# Reshaping a minibinder against holo-[acyl-carrier-protein] synthase

The target, holo-[acyl-carrier-protein] synthase: MIVGTGTDLTEIDRIANSIERFGERFLQRIYTAGEIHYCLKKKNSAESLAARFAAKEAGAKALGTGIAKGVSWQEIEVTHLPGGRPAVRFHGRAAERAAAMGVTSSHLSLSHSRAMAIATVILESH

The starting 91-residue minibinder: PLTEEQENRLLDLAYGMIVKYGITDEDLEEAAENGGSSPNLSPENMDLDDILAQLALILPDGEDDLARLRSLSRAYNRFMLRLFRKAEARR

This is the structural model for those sequences.
Amino acid sequence: MIVGTGTDLTEIDRIANSIERFGERFLQRIYTAGEIHYCLKKKNSAESLAARFAAKEAGAKALGTGIAKGVSWQEIEVTHLPGGRPAVRFHGRAAERAAAMGVTSSHLSLSHSRAMAIATVILESH
Amino acid sequence: PLTEEQENRLLDLAYGMIVKYGITDEDLEEAAENGGSSPNLSPENMDLDDILAQLALILPDGEDDLARLRSLSRAYNRFMLRLFRKAEARR
């Protein structure tokens, strides 16, 4: 049974601009160390970071909370399954919310164009 | 005064809004000079109801008064500018 869904779009150049304006403070506030490590190895790191920003927003929408009191950016983490498929993982209060909703499976899909990244999160209860 | 947790949560919100709405340093400076308003920080360019709802969750509890929510939005813009100016001054 689907118990939550969320979709979000992020402009890639806004991520690039935020990195230029705020540097490491921006990255360390929004992304986990693992996400930073993974994305900065990419040729187009702004694209990979924008996709993860969108995934965090989409995950927060799927939980019904938004990035709000008690749920932070780093509590919604993009990881990879064997074979390189992206996945979403919840930590802290985001994980508590997911458990309260009865979530047993989560699904993440990422895509992009030249200008935009999109993420969709689907949460299931079995 | 705000707690450290409240300041961190406001910073999280600020970064989200900067990315979502493309808020520039000039927009923030203009808002600070004009009592919390700026052309790019207006209802025409932002989902004001969503922003006010998120601010109400972060800042002091208890009031659903529209005037209070509008006051929180203006205070938030001044707060963001103060935080970012402090960060730049430490360079």

The site combines the target's hydrophobic Ile15, Phe22, Phe26, Ile30, Phe53 and Trp73 with its positively charged Arg14, Arg21, Arg25 and Arg29. The binder's first helix lies across this surface, and its third reaches the target loop containing Lys69.

All structures and outcomes here are computed, not measured in an assay. Each step modifies the working design, the best so far. Replacements are always in the binder, and their contact partners belong to the target.

## Ile23Trp/Leu57Tyr

Loop residue Ile23 shares a backbone hydrogen bond with target Arg21, while Leu57, in helix 3, rests against Lys69. After both replacements, does the binder bind more or less avidly?

Less avidly, the prediction suggests, so the starting design stays. No reliable pose emerges. The larger rings may fit poorly, but neither can be singled out.

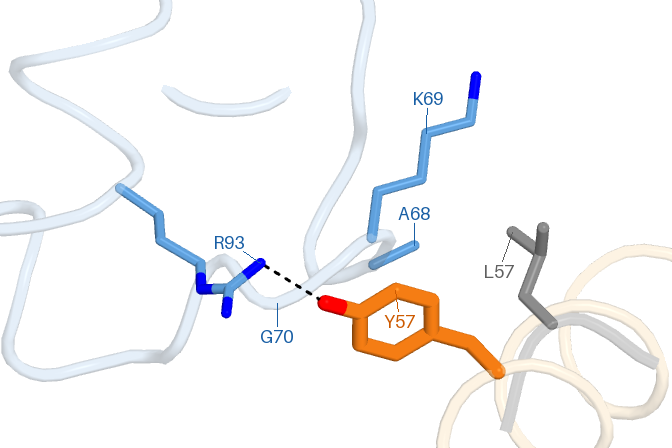
Leu57Tyr beside target Ala68, Lys69, Gly70 and Arg93, with the old side chain gray, the new one orange and target residues blue. The close-ups each come from a single predicted structure, whose polar contacts are dashed; the text counts only contacts that most of the models share.

## Leu57Asp

Leu57, which lies against target Lys69, now changes alone. Is the effect of aspartate on affinity positive, negative or null?

Strongly positive in the model, and this becomes the working design. Asp57 still touches Lys69 and hydrogen-bonds to the backbone of Lys69 and Gly70. Its carboxylate probably anchors the loop by accepting bonds from backbone amides, which leucine cannot do. Elsewhere, binder Leu11, Gln54 and Glu88 gain contacts with target Arg25, Ile67 and Arg21, respectively.

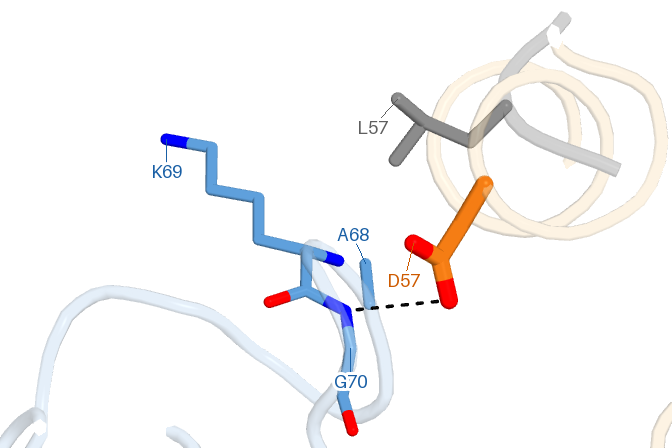
Leu57Asp beside target Ala68, Lys69 and Gly70, with the old binder laid onto the new pose.

## Tyr15Phe/Leu72Ser

Tyr15, in helix 1, nestles among target Phe22, Arg25, Phe26, Arg29 and Ile30; loop residue Leu72 has no lasting contact. Does this pair weaken or strengthen binding?

It strengthens predicted binding, and both replacements carry forward. Phe15 keeps the same neighbours and Ser72 finds no steady partner, so the contacts do not explain the gain.

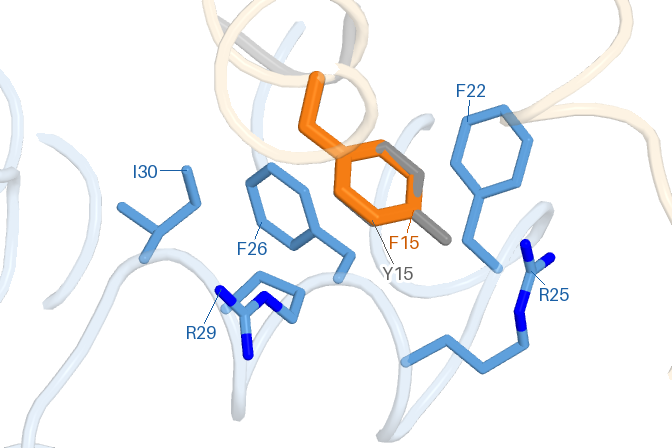
Tyr15Phe among target Phe22, Arg25, Phe26, Arg29 and Ile30.

## Phe15Lys/Leu28His

Phe15 fills that pocket, while Leu28, in helix 2, grazes target Arg21. Is this variant better than, worse than or the same as the working design?

Far worse by prediction, and it is dropped. Its placement on the target is uncertain. Lysine plausibly suits neither the hydrophobic pocket nor the flanking arginines, although His28 may contribute.

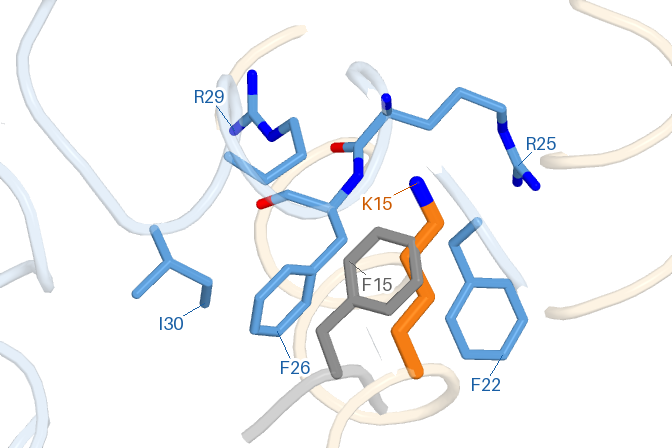
Phe15Lys laid onto the earlier design's pose, among target Phe22, Arg25, Phe26, Arg29 and Ile30.

## Phe15Asp/Lys86Ala

Pocket residue Phe15 changes along with Lys86, which sits in helix 5 and shares a backbone hydrogen bond with target Arg25. Is binding preserved?

No, predicted binding falls sharply, and neither replacement is kept. There is no dependable pose to inspect. Nearby arginines probably cannot compensate for exchanging a ring for a small, charged group, but Ala86's share is unknown.

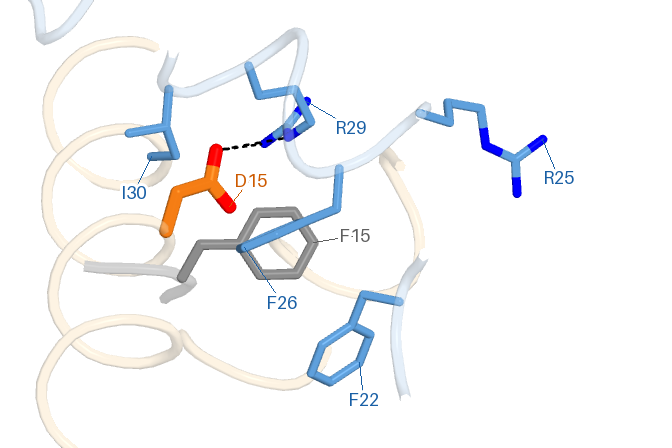
Phe15Asp with target Phe22, Arg25, Phe26, Arg29 and Ile30.

## Asp25Glu/Lys86Arg

Asp25, in helix 2, forms a salt bridge with target Arg21, and Lys86 has its backbone bond with Arg25. Would these charge-preserving replacements help or hurt?

They help in the model, and both join the working design. Yet Glu25 only brushes Arg21, as Arg86 does Arg25, leaving the improvement unexplained.

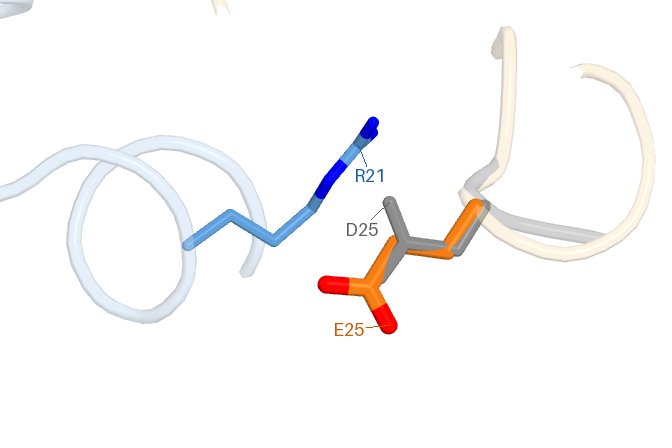
Asp25Glu beside target Arg21.

## Glu25Asp

Glu25 makes only glancing contact with target Arg21. With aspartate restored, does the binder bind more or less avidly?

Apparently neither: predicted binding looks unchanged, so Glu25 stays. Asp25 regains the salt bridge, while binder Asp12 loses a backbone hydrogen bond with target Trp73. Since either acid serves, Arg86 probably accounts for the previous gain.

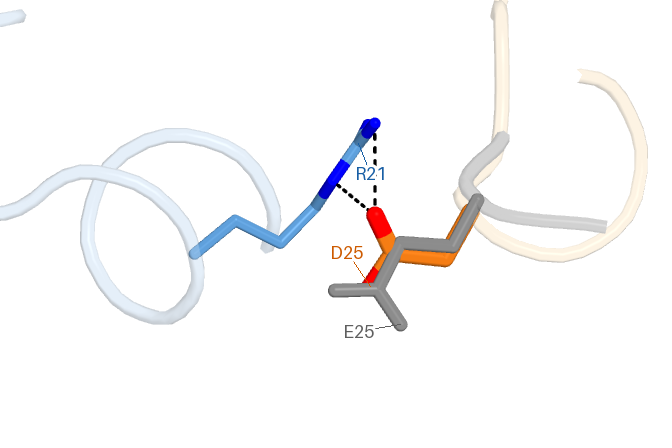
Glu25Asp beside target Arg21.

## Asp12Leu/Val19Gln

In helix 1, Asp12 forms a salt bridge with target Arg29 and contacts Trp73. Val19 sits against Ile15, Phe26 and Phe53, with a backbone bond to Arg14. Is the effect of replacing both positive, negative or null?

Strongly negative for computed affinity, and the pair is set aside. Leu12 keeps its neighbours but loses the salt bridge and the backbone bond with Trp73. Gln19 adds hydrogen bonds to Arg14, Ile15 and Ser18 but leaves Phe26. Those bonds seemingly cannot repay the lost charge pairing and hydrophobic fit.

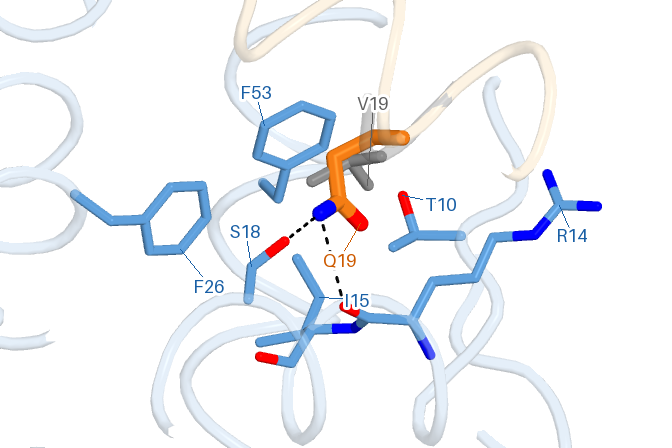
Val19Gln among target Thr10, Arg14, Ile15, Ser18, Phe26 and Phe53.

## Phe15Tyr/Glu25Leu

Phe15 occupies the pocket around target Phe22 and Phe26, and Glu25 skims Arg21. Does this pair weaken or strengthen binding?

It weakens modelled binding and is not retained. Tyr15 keeps the pocket contacts, and Leu25 hardly reaches Arg21. Binder Glu26 and Glu88 gain salt bridges to that arginine, but binder Ile23, Gln54 and Ala87 lose contacts. Removing an acid may unsettle this edge of the interface.

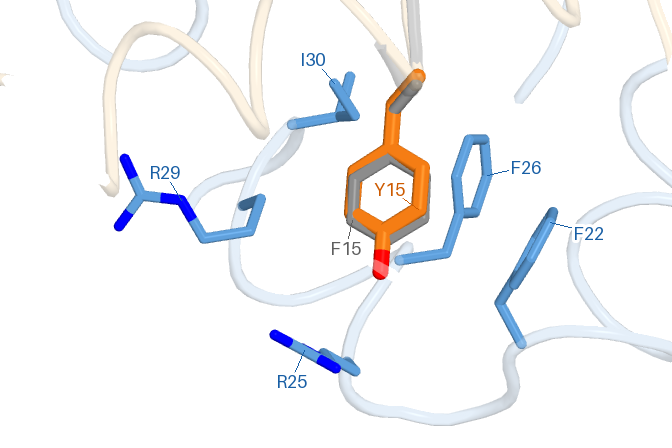
Phe15Tyr among target Phe22, Arg25, Phe26, Arg29 and Ile30.

## Phe15Tyr

Here the only change is a hydroxyl on the pocket-filling ring of Phe15. Is the variant better, worse or the same?

About the same by prediction, so Phe15 remains. Tyrosine touches the same residues, suggesting that either ring fits. This points to Leu25 in the preceding loss and cautions against crediting phenylalanine alone for the Tyr15Phe/Leu72Ser gain.

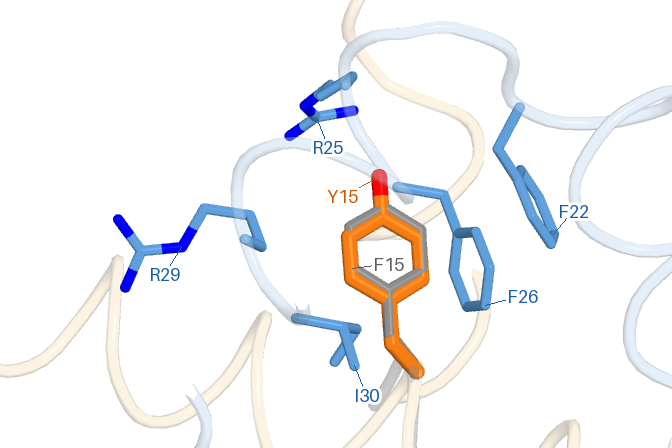
Phe15Tyr with target Phe22, Arg25, Phe26, Arg29 and Ile30.

## Asn8Asp/Gly16Arg

Along helix 1, Asn8 leans on target Arg29 and Gly16 just reaches Phe53 and Trp73. Is binding preserved when both become charged?

Yes, essentially preserved in the model, and the working design stands. Asp8 forms a salt bridge with Arg29; Arg16 forms one with Glu57 and lies against Trp73. The cost of stripping water from these charges, and the loss of binder Asp12's backbone bond with Trp73, may cancel the benefit.

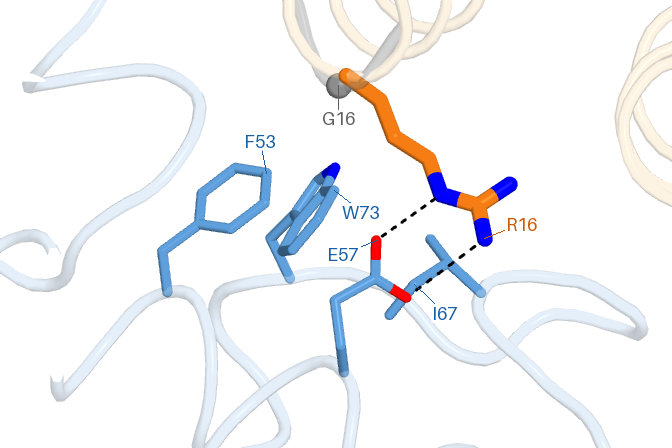
Gly16Arg near target Phe53, Glu57, Ile67 and Trp73.

## Val19Ala/Lys20Leu

Val19 contacts target Ile15, Phe26 and Phe53, and both it and neighbouring Lys20 share backbone bonds with Arg14. Would these replacements help or hurt?

They are predicted to hurt badly and are discarded. Ala19 loses Ile15 and the Arg14 bond, while Leu20 keeps its bond and reaches Phe53. Binder Asp12 also parts from target Trp73. Alanine probably underfills valine's space, though the two effects are not separated.

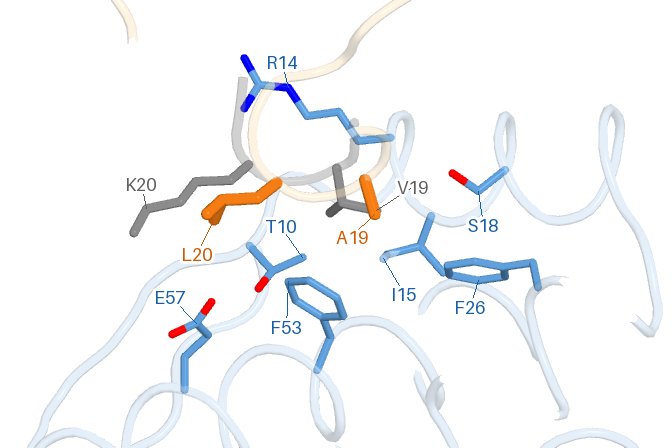
Val19Ala/Lys20Leu near target Arg14, Ile15, Phe26, Phe53 and Glu57.

## Glu25Asp/Arg90Ser

Glu25 lightly touches target Arg21, and Arg90, in helix 5, grazes target Arg25. After both replacements, does the binder bind more or less avidly?

More avidly, the model suggests, and both carry forward. Asp25 restores its salt bridge, Ser90 settles against Arg25, and binder Arg91 hydrogen-bonds to the backbone of target Arg21, though a few contacts elsewhere disappear. Because Glu25Asp alone is neutral, Ser90 likely makes the difference, perhaps by removing a bulky positive group from beside a target arginine.

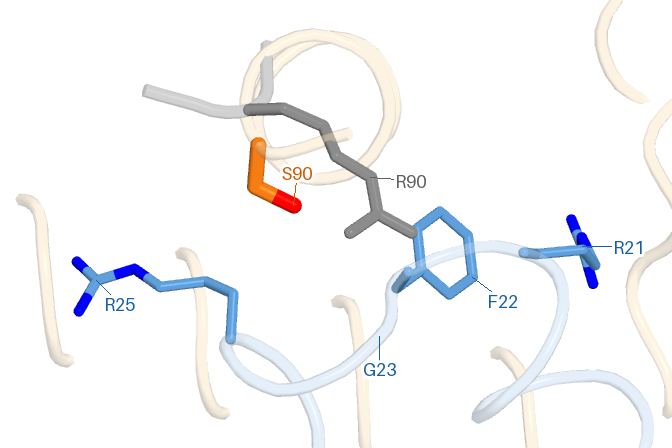
Arg90Ser beside target Arg21, Phe22, Gly23 and Arg25.

## Leu11Asp/Ile23Arg

Leu11, in helix 1, lies along target Arg25 and Arg29, and Ile23 has its backbone bond with Arg21. Is the effect on affinity positive, negative or null?

Strongly negative by prediction, so neither is adopted. Asp11 gains a salt bridge with Arg25, but Arg23 makes no lasting contact, and binder Gln54 and Ala87 lose their packing. Repulsion from Arg21, the loss of leucine's nonpolar surface, or both could be responsible.

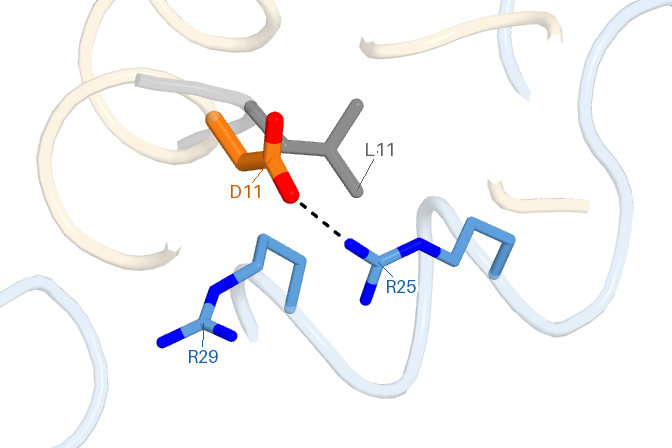
Leu11Asp beside target Arg25 and Arg29.

## Phe15Ile/Lys20Tyr

Phe15 sits in its pocket by target Phe26, and Lys20 has a backbone bond with Arg14. Does this pair weaken or strengthen binding?

It greatly weakens predicted binding, and the working design holds. No trustworthy pose results. Branched isoleucine may be a poor substitute for a flat ring, or Tyr20 may crowd its surroundings.

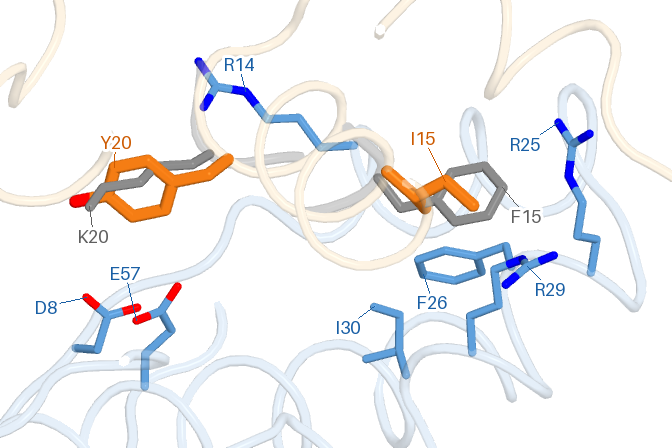
Phe15Ile/Lys20Tyr with target Asp8, Arg14, Arg25, Phe26, Arg29, Ile30 and Glu57.

## Phe15Tyr/Ala87Ile

Phe15 and Ala87, the latter in helix 5, both touch target Phe22. Is the variant better, worse or the same?

Worse in the model, and it is left behind. Ile87 keeps Phe22, and both new residues hydrogen-bond with target Arg25. However, Tyr15 loses Ile30, and binder Leu11 loses Arg25 and Arg29. As tyrosine alone is tolerated in an earlier design, the bulkier Ile87 is the likelier cause, perhaps by shifting helix 1.

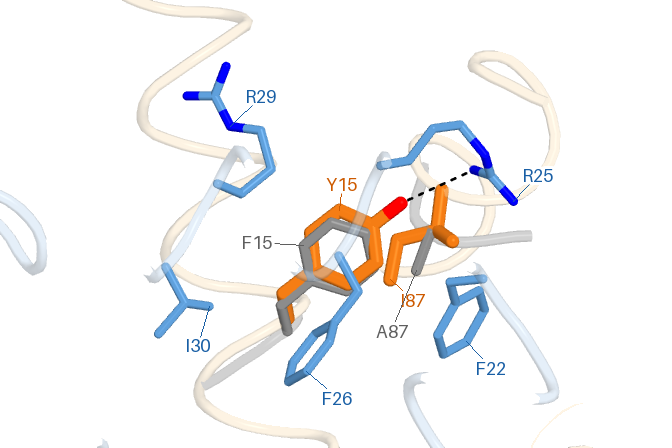
Phe15Tyr/Ala87Ile among target Phe22, Arg25, Phe26, Arg29 and Ile30.

## Tyr15Phe/Leu57Asp/Leu72Ser/Lys86Arg/Arg90Ser

The best design overall comes from the Glu25Asp/Arg90Ser step. It carries these five net replacements and is predicted to bind far better than the start.

Its sequence: PLTEEQENRLLDLAFGMIVKYGITDEDLEEAAENGGSSPNLSPENMDLDDILAQLADILPDGEDDLARLRSSSRAYNRFMLRLFRRAEASR

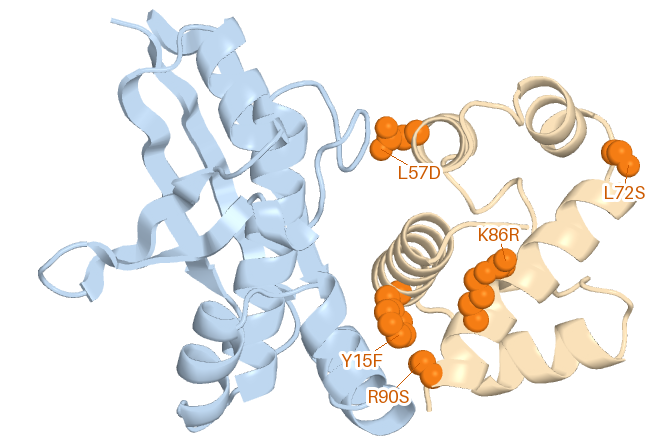
The final complex, with the target pale blue, the binder pale orange and side chains that differ from the start as orange spheres.

## What this target wants from a binder

The predictions favor a first helix with an aromatic ring at position 15 and valine at 19 against the target's hydrophobic patch, supported by Leu11 and Asp12 beside target Arg29. The clearest single gain comes from aspartate at binder position 57, which engages the backbone of target Lys69 and Gly70. At the binder's edges, they favor Ile23, either acid at 25, arginine at 86, and small residues at 87 and 90.

They disfavor charged or nonaromatic residues at 15, a smaller or polar residue at 19, and leucine at 12 or 25, although these warnings come from paired replacements. Extra salt bridges and hydrogen bonds do not guarantee better predicted binding, especially when hydrophobic packing is lost in exchange.